User: The target is a DUF4390 domain-containing protein from Pseudomonadota.

Target sequence: MAAGLLCALLTLAGVGSASAHGLEENRATLVLRDQNHVSVTLFITFSEALHRVLAPERSFQEFILTYAAMSPEAFKVTLLKAQSTFQAETSTETADGHRLLLERWRWPEPAAVQQVLRERAMQALVAPNEHPYETALEVRAELQAAKAIASVRVSFPPAFQRVLVVSYQPKQVWVEPRRASPEITF

Starting binder: MIYKAKVKFEGKERELEFESDELRPDNILFIAFKRVKIDGKEQIVVWLKTKEKVKVGILKDDKLILLN

Folding the sequences together gives this model.
């Protein structure tokens, strides 16, 4: 017996924009500051990553309906376990092979993650034949080394699949009052 | 506030009763129902799309018990 649907609105069905093609790729931005500090920002499609790490044996639909409907407290416990695994599976090292420690992790609020799952569950119920859409959520961490960093190698959790990495080192110059800056190159 | 709404679920019309200061009937865009097995227990889960977010509840005895 199909579930009942009282109101029809267009906000979930066909959520993809003209430029969107469903789920975004997982991305990472690495910013080298002060020669020895890398700020790491990840943008992760959480429902897909959580499915792969928590319940890979279930279909995505079974997974999403179950976890979106979990009590917030139970979801938080499960999410924290997955985040601990993701944190342990994320590593950085120098070209010499010295492990560098990522610290000061900032994960999305559990309620925000569960809301993403709830939106995906709603899409599956209302528009099962349409391309899914999911907002990626931000994760941050910091890397502080004792020595200047010329390069790093980074590995991500298998559950993230491929991750598009962008890296750069911002140039910095103080511009004093009443004097133009030196040439700022790109 | 206590609200009542008529819904159709599994071929039957039902009148749901729910209490919420945050969930008003005029803010509900969609309601979907699904029997979901959670940790070995079958539950009737209700998804409510509001203007702001999707809320979820459990249906027990024609009452909707919202989760946070």
């Amino acid at each position: 017996m199909a579930a009942g649907l009282l109101c029809a609105l267009l906000t979930l069905a066909g959520v993809g924009s003209a430029s969107a093609h469903g789920l975004e790729e997982n991305r990472a931005t690495l910013v080298l500051r002060d020669q020895n500090h890398v700020s790491v920002t990840l943008f992760i499609t959480f429902s897909e990553a959580l499915h792969r790490v928590l319940a890979p044996e279930r279909s995505f639909q079974e997974f999403i309906l179950t976890y979106a409907a979990m009590s917030p407290e139970a979801f938080k416990v499960t999410l924290l376990k997955a985040q601990s695994t993701f944190q342990a599976e994320t590593s950085t090292e120098t070209a010499d092979g010295h492990r560098l420690l990522l610290e000061r992790w900032r994960w999305p609020e559990p309620a925000a993650v569960q809301q993403v799952l709830r939106e995906r569950a709603m899409q599956a119920l209302v528009a099962p034949n349409e391309h899914p859409y999911e907002t990626a959520l931000e994760v941050r961490a910091e890397l502080q080394a004792a020595k200047a960093i010329a390069s790093v190698r980074v590995s991500f959790p298998p559950a993230f699949q491929r991750v598009l990495v962008v890296s750069y080192q911002p140039k910095q110059v103080w511009v004093e009052p009443r004097r133009a800056s030196p040439e700022i190159t790109f | 506030m206590i609200y009542k709404a008529k819904v159709k679920f599994e071929g039957k019309e039902r009148e749901l009763e729910f209490e919420s200061d945050e969930l008003r009937p005029d803010n509900i865009l969609f309601i979907a129902f699904k029997r979901v097995k959670i940790d070995g227990k079958e539950q009737i889960v209700v998804w409510l799309k509001t203007k702001e977010k999707v809320k979820v509840g459990i249906l027990k005895d024609d009452k909707l018990i919202l989760l946070n």

Expert: All structures and effects of mutations discussed here are computed predictions, not measurements.

User: The first round mutates the binder's K to E at position 8 and K to S at 37. Does that strengthen or weaken the complex?

Expert: Neither, by prediction, so the start remains the working design. Strand position 8 loses its faint contact with target G4 and L5, while 37 still grazes target T66. Binder N68's backbone hydrogen bond to target R118 disappears at no apparent cost.

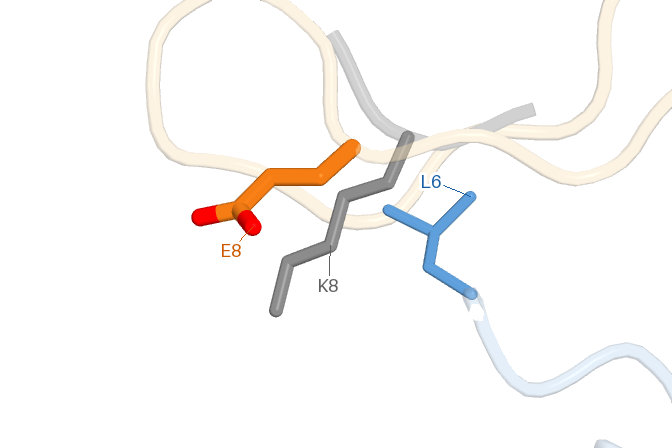
K to E at position 8 near target L6, with the old side chain gray, the new orange and the target blue. These views use one predicted model apiece and draw its polar contacts as dashes; the text counts only contacts that most of the models share.

User: Do I to L at 28 and V to D at 45 leave binding unchanged?

Expert: No, predicted binding goes down, and no reliable complex emerges. Loop residue I28 has no stable target contact, but strand residue V45 rests against target A69. A charge may suit that nonpolar contact poorly, though neither mutation is tested alone.

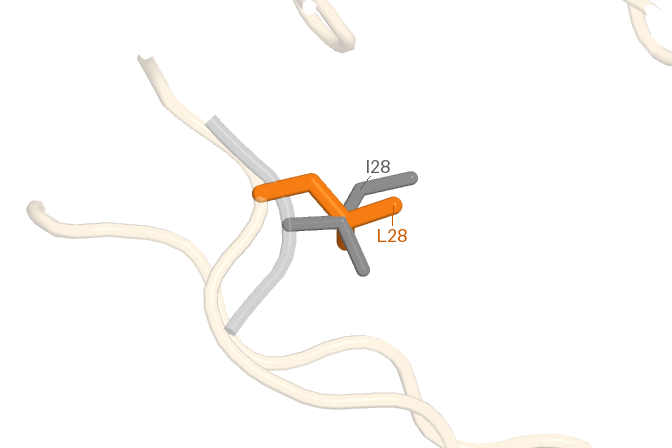
I to L at position 28, overlaid on the earlier pose, with no target residue close enough to draw.

User: Is K to V at 8 a stronger binder, a weaker one, or no change?

Expert: No predicted change. Valine also gives up the light touch on target G4 and L5, which seems dispensable.

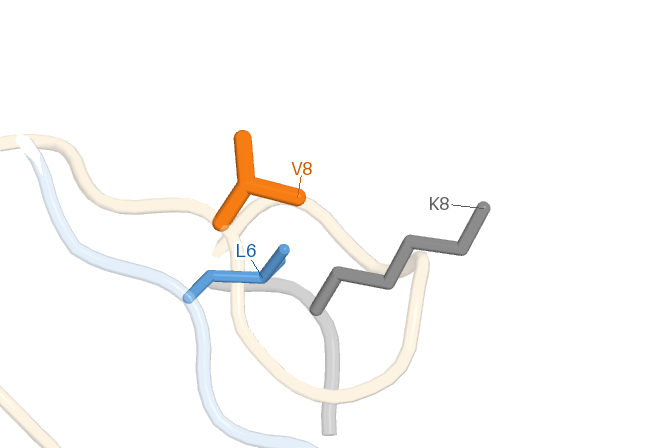
K to V at position 8, with target L6.

User: Could G to I at 11 and V to I at 36 weaken the interaction?

Expert: Unlikely; it should stay similar. Loop position 11 makes no lasting contact either way, and on its strand the slightly larger I36 meets target L65 just as valine does.

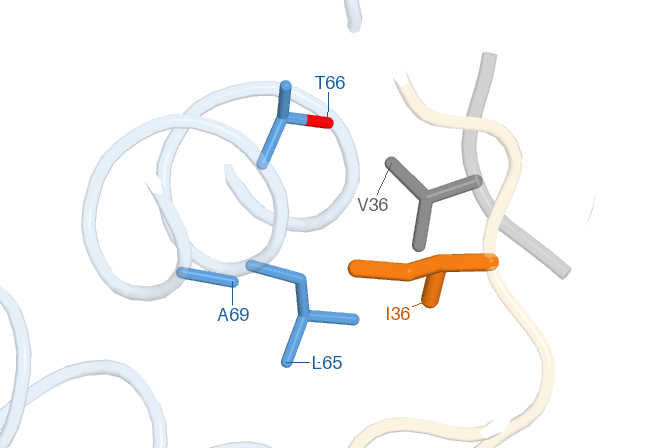
V to I at position 36, with target L65, T66 and A69.

User: After V to A at 7 and L to V at 29, how well does it bind?

Expert: Probably about as well as before. Strand position 7 stays off the interface, and shortening 29 removes glancing contacts with target C7, A8, L9 and T11. The binder shifts and its F30 leaves target L9, suggesting this stretch of the target matters little.

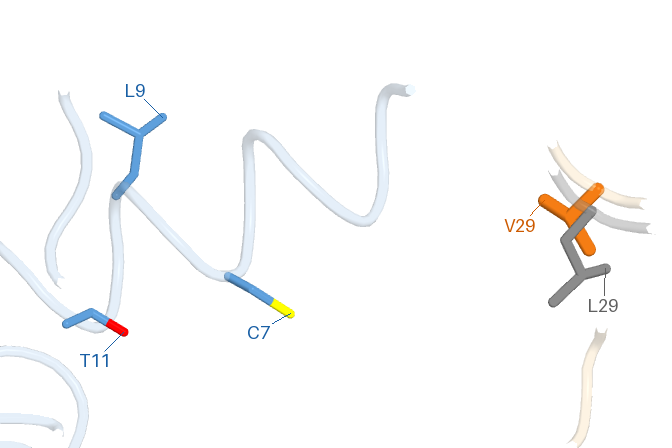
L to V at position 29, with target C7, L9 and T11.

User: Does K to L at 49 impair binding?

Expert: Yes, predicted binding is impaired. From its strand, K49 forms a salt bridge with target E119. Uncharged leucine cannot, which may be why the variant has no dependable placement.

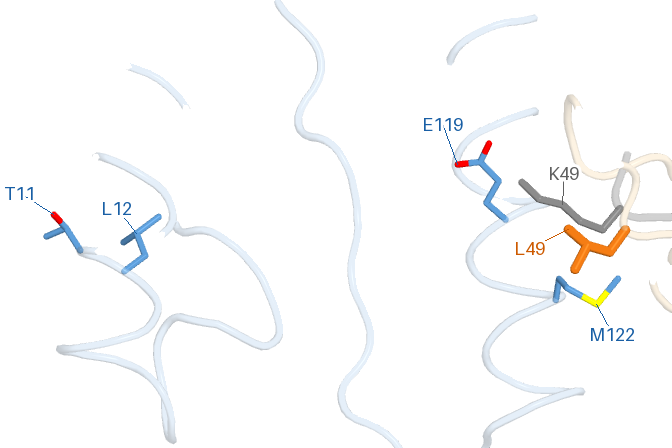
K to L at position 49, with target T11, L12, E119 and M122.

User: Do K to S at 8 and K to V at 49 strengthen or weaken the complex?

Expert: They are predicted to weaken it, leaving the binding mode uncertain. Since the marginal position 8 tolerates other substitutions, losing the bridge to target E119 is the likelier cause.

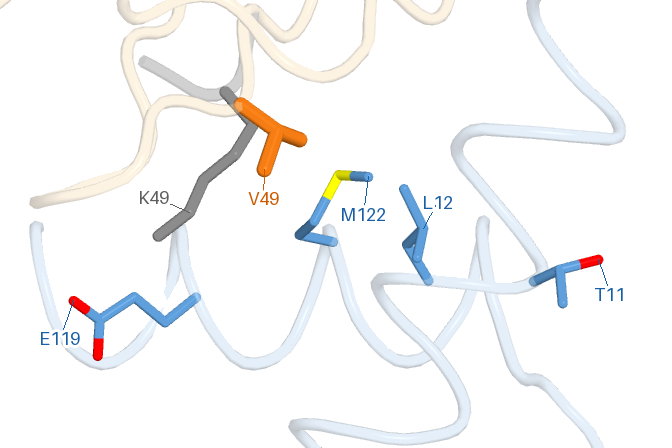
K to V at position 49, with target T11, L12, E119 and M122.

User: Does L to M at 67 leave binding unchanged?

Expert: Yes, essentially unchanged in the prediction. This loop leucine brushes target A69, M70, P72 and R118; the similarly bulky methionine settles against A69. The binder shifts, and its F30 again leaves target L9.

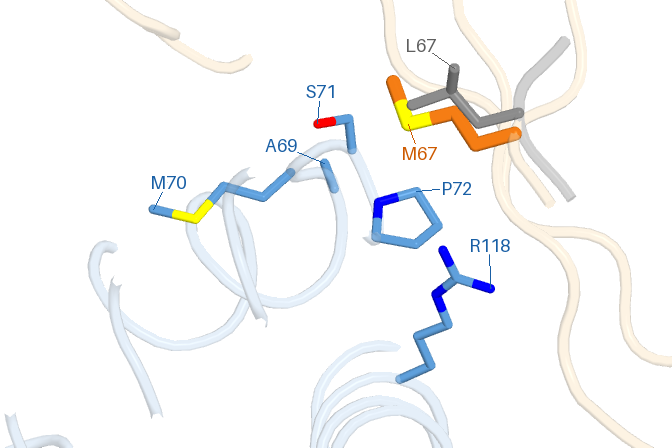
L to M at position 67, with target A69, M70, S71, P72 and R118.

User: How would you sort G to A at 11 with A to S at 32: stronger, weaker or no change?

Expert: Weaker, by prediction, with no trustworthy pose. Strand residue A32 lies against target L125, where a polar hydroxyl may be unwelcome. Position 11 lacks stable contacts and accepts isoleucine, so I suspect the serine, though the pair is not separated.

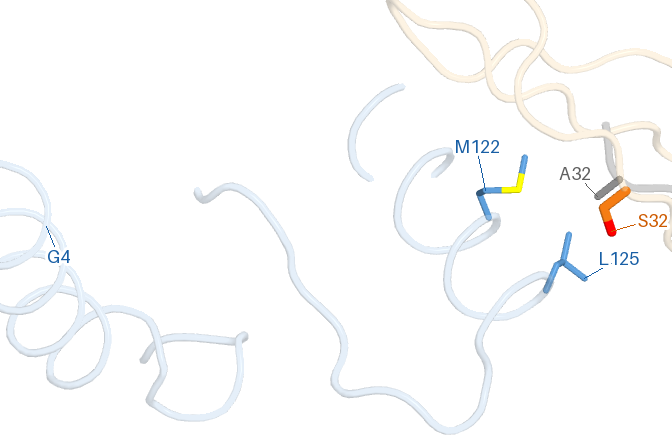
A to S at position 32, with target G4, M122 and L125.

User: Could K to F at 55 weaken the interaction?

Expert: Unlikely; it should strengthen it, and this becomes the working design. Neither side chain at this strand position holds a target contact. Binder A32 gains target M122, while binder N68 loses its hydrogen bond to target R118. The benefit seems indirect, and the contacts don't clearly explain it.

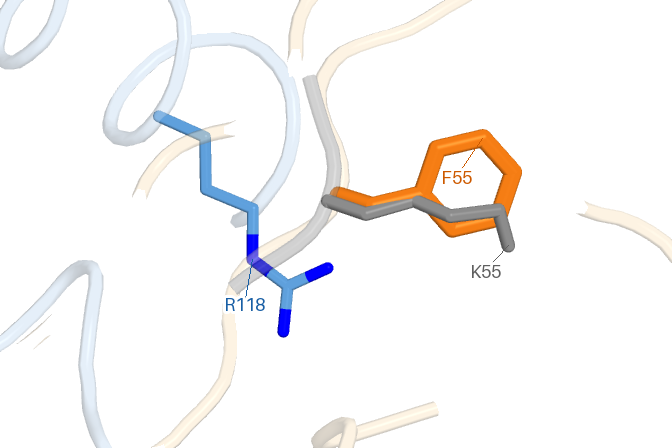
K to F at position 55, with target R118.

User: After I to V at 31 and L to N at 67, how well does it bind?

Expert: Probably about as well as the working design, so neither is kept. V31 now skims target M122 from its strand. N67 trades nonpolar contact with target A69 for hydrogen bonds to A69's backbone and target R118, while the binder shifts and its F30 leaves target L9. New hydrogen bonds need not bring a net gain.

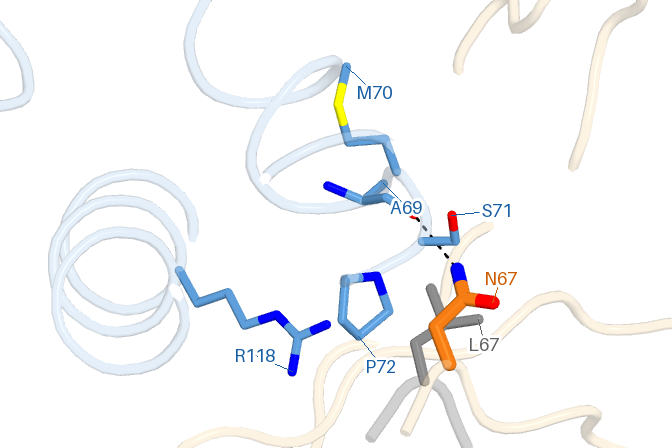
L to N at position 67, with target A69, M70, S71, P72 and R118.

User: Do V to A at 36 and W to F at 47 impair binding?

Expert: No, they improve predicted binding, and both join the working design. Strand residue F47 keeps tryptophan's contacts with target L65, A121, M122 and L125, while A36 mostly withdraws from L65. Target M122 gains binder V54 and loses binder A32. Smaller side chains may fit this hydrophobic helical surface better, but neither earns the credit alone.

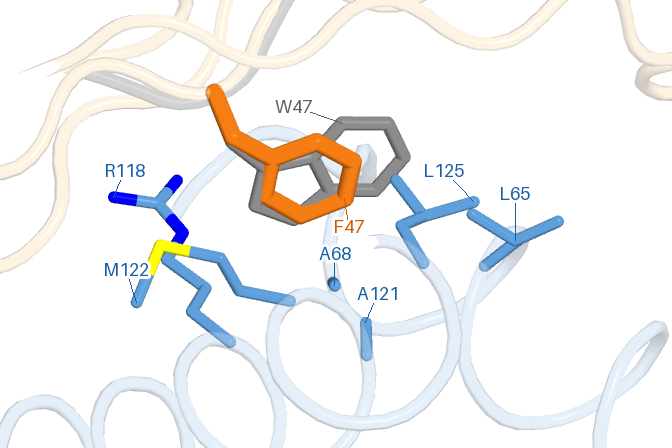
W to F at position 47, with the old binder overlaid on the new pose and target L65, A68, R118, A121, M122 and L125.

User: Do F to L at 33 and L to A at 67 strengthen or weaken the complex?

Expert: They strengthen the modelled complex, and both carry forward. Strand position 33 still grazes target L125, and 67 goes from resting on target A69 to lightly touching A69 through P72 and R118. The binder repositions: its F30 gains target V126, its I38 gains target T66, and its D39 forms a salt bridge with target R58. Binder K34 and K53 release target L65 and Q115, respectively.

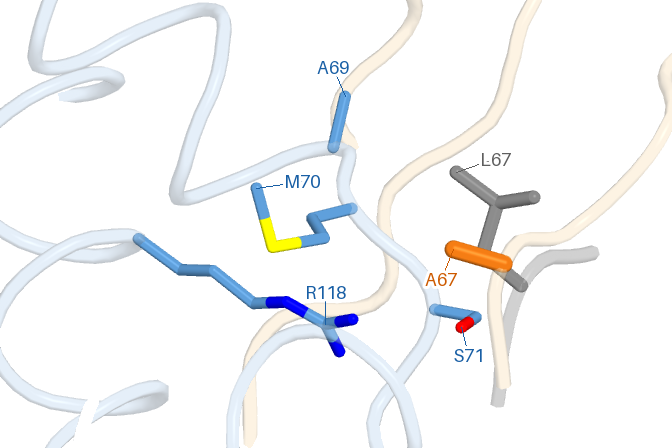
L to A at position 67, with target A69, M70, S71 and R118.

User: Does A back to L at 67 leave binding unchanged?

Expert: No, predicted binding goes down, so alanine stays. Leucine regains target A69 and makes a backbone hydrogen bond to target R118, but binder D39 loses its bridge to target R58. This isolates position 67, suggesting that a small residue there permits the bridge elsewhere.

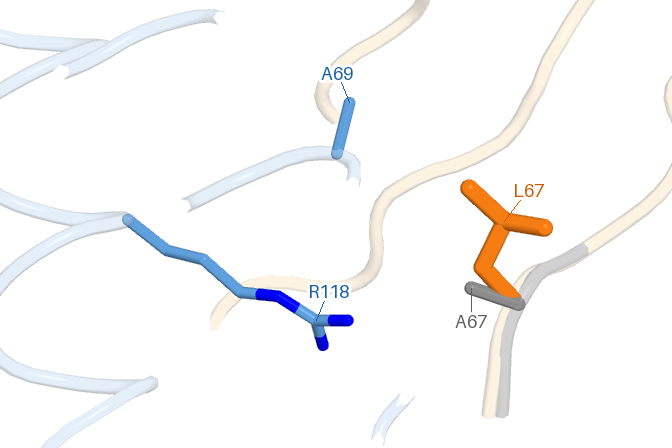
A to L at position 67, with the old binder overlaid on the new pose and target A69 and R118.

User: Where does G to H at 40 fall: stronger, weaker or no change?

Expert: Far weaker, by prediction, with no credible docking. G40 has no stable target contact, so contacts don't explain this. Its loop may need glycine's backbone freedom to position the neighboring D39.

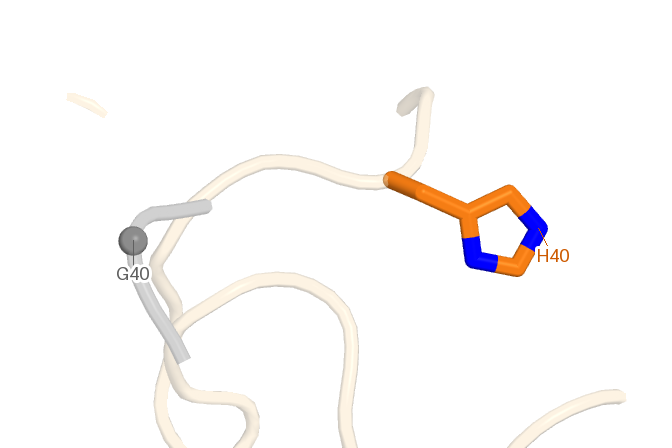
G to H at position 40, overlaid on the earlier pose, with no target residue close enough to draw.

User: Which design is best overall, and what does this target want?

Expert: The best carries L33, A36, F47, F55 and A67. It has a confidently modelled interface and is predicted to bind far better than the start.

Final binder: MIYKAKVKFEGKERELEFESDELRPDNILFIALKRAKIDGKEQIVVFLKTKEKVFVGILKDDKLILAN

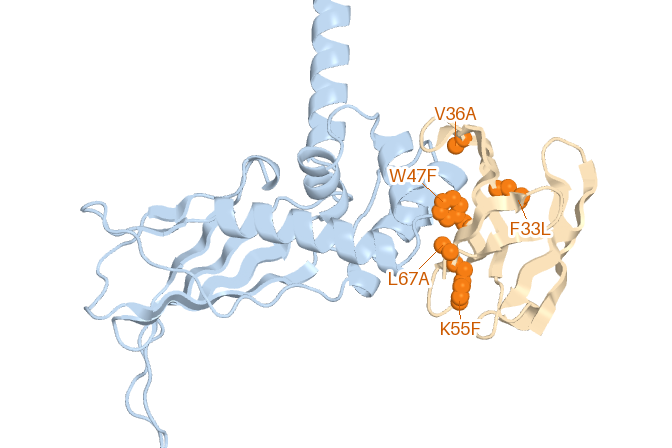
The final complex, with the target pale blue, the binder pale orange and mutated side chains as orange spheres.

The predictions favor nonpolar strand residues against the target's helices. Binder F47 covers L65, A121, M122 and L125; F30 meets M122 and V126; A32 meets L125; and I38 meets L65 and T66. Binder V56 lies against A68, A69 and R118, while V54 contacts R118, E119 and M122 and hydrogen-bonds through its backbone to Q115 and R118.

They also favor complementary charges, binder K49 for target E119 and binder D39 for target R58, along with a small residue at binder position 67 and phenylalanine at 55. They argue against removing the charge at 49, replacing G40 with histidine and, less certainly, putting polar side chains at 32 or 45.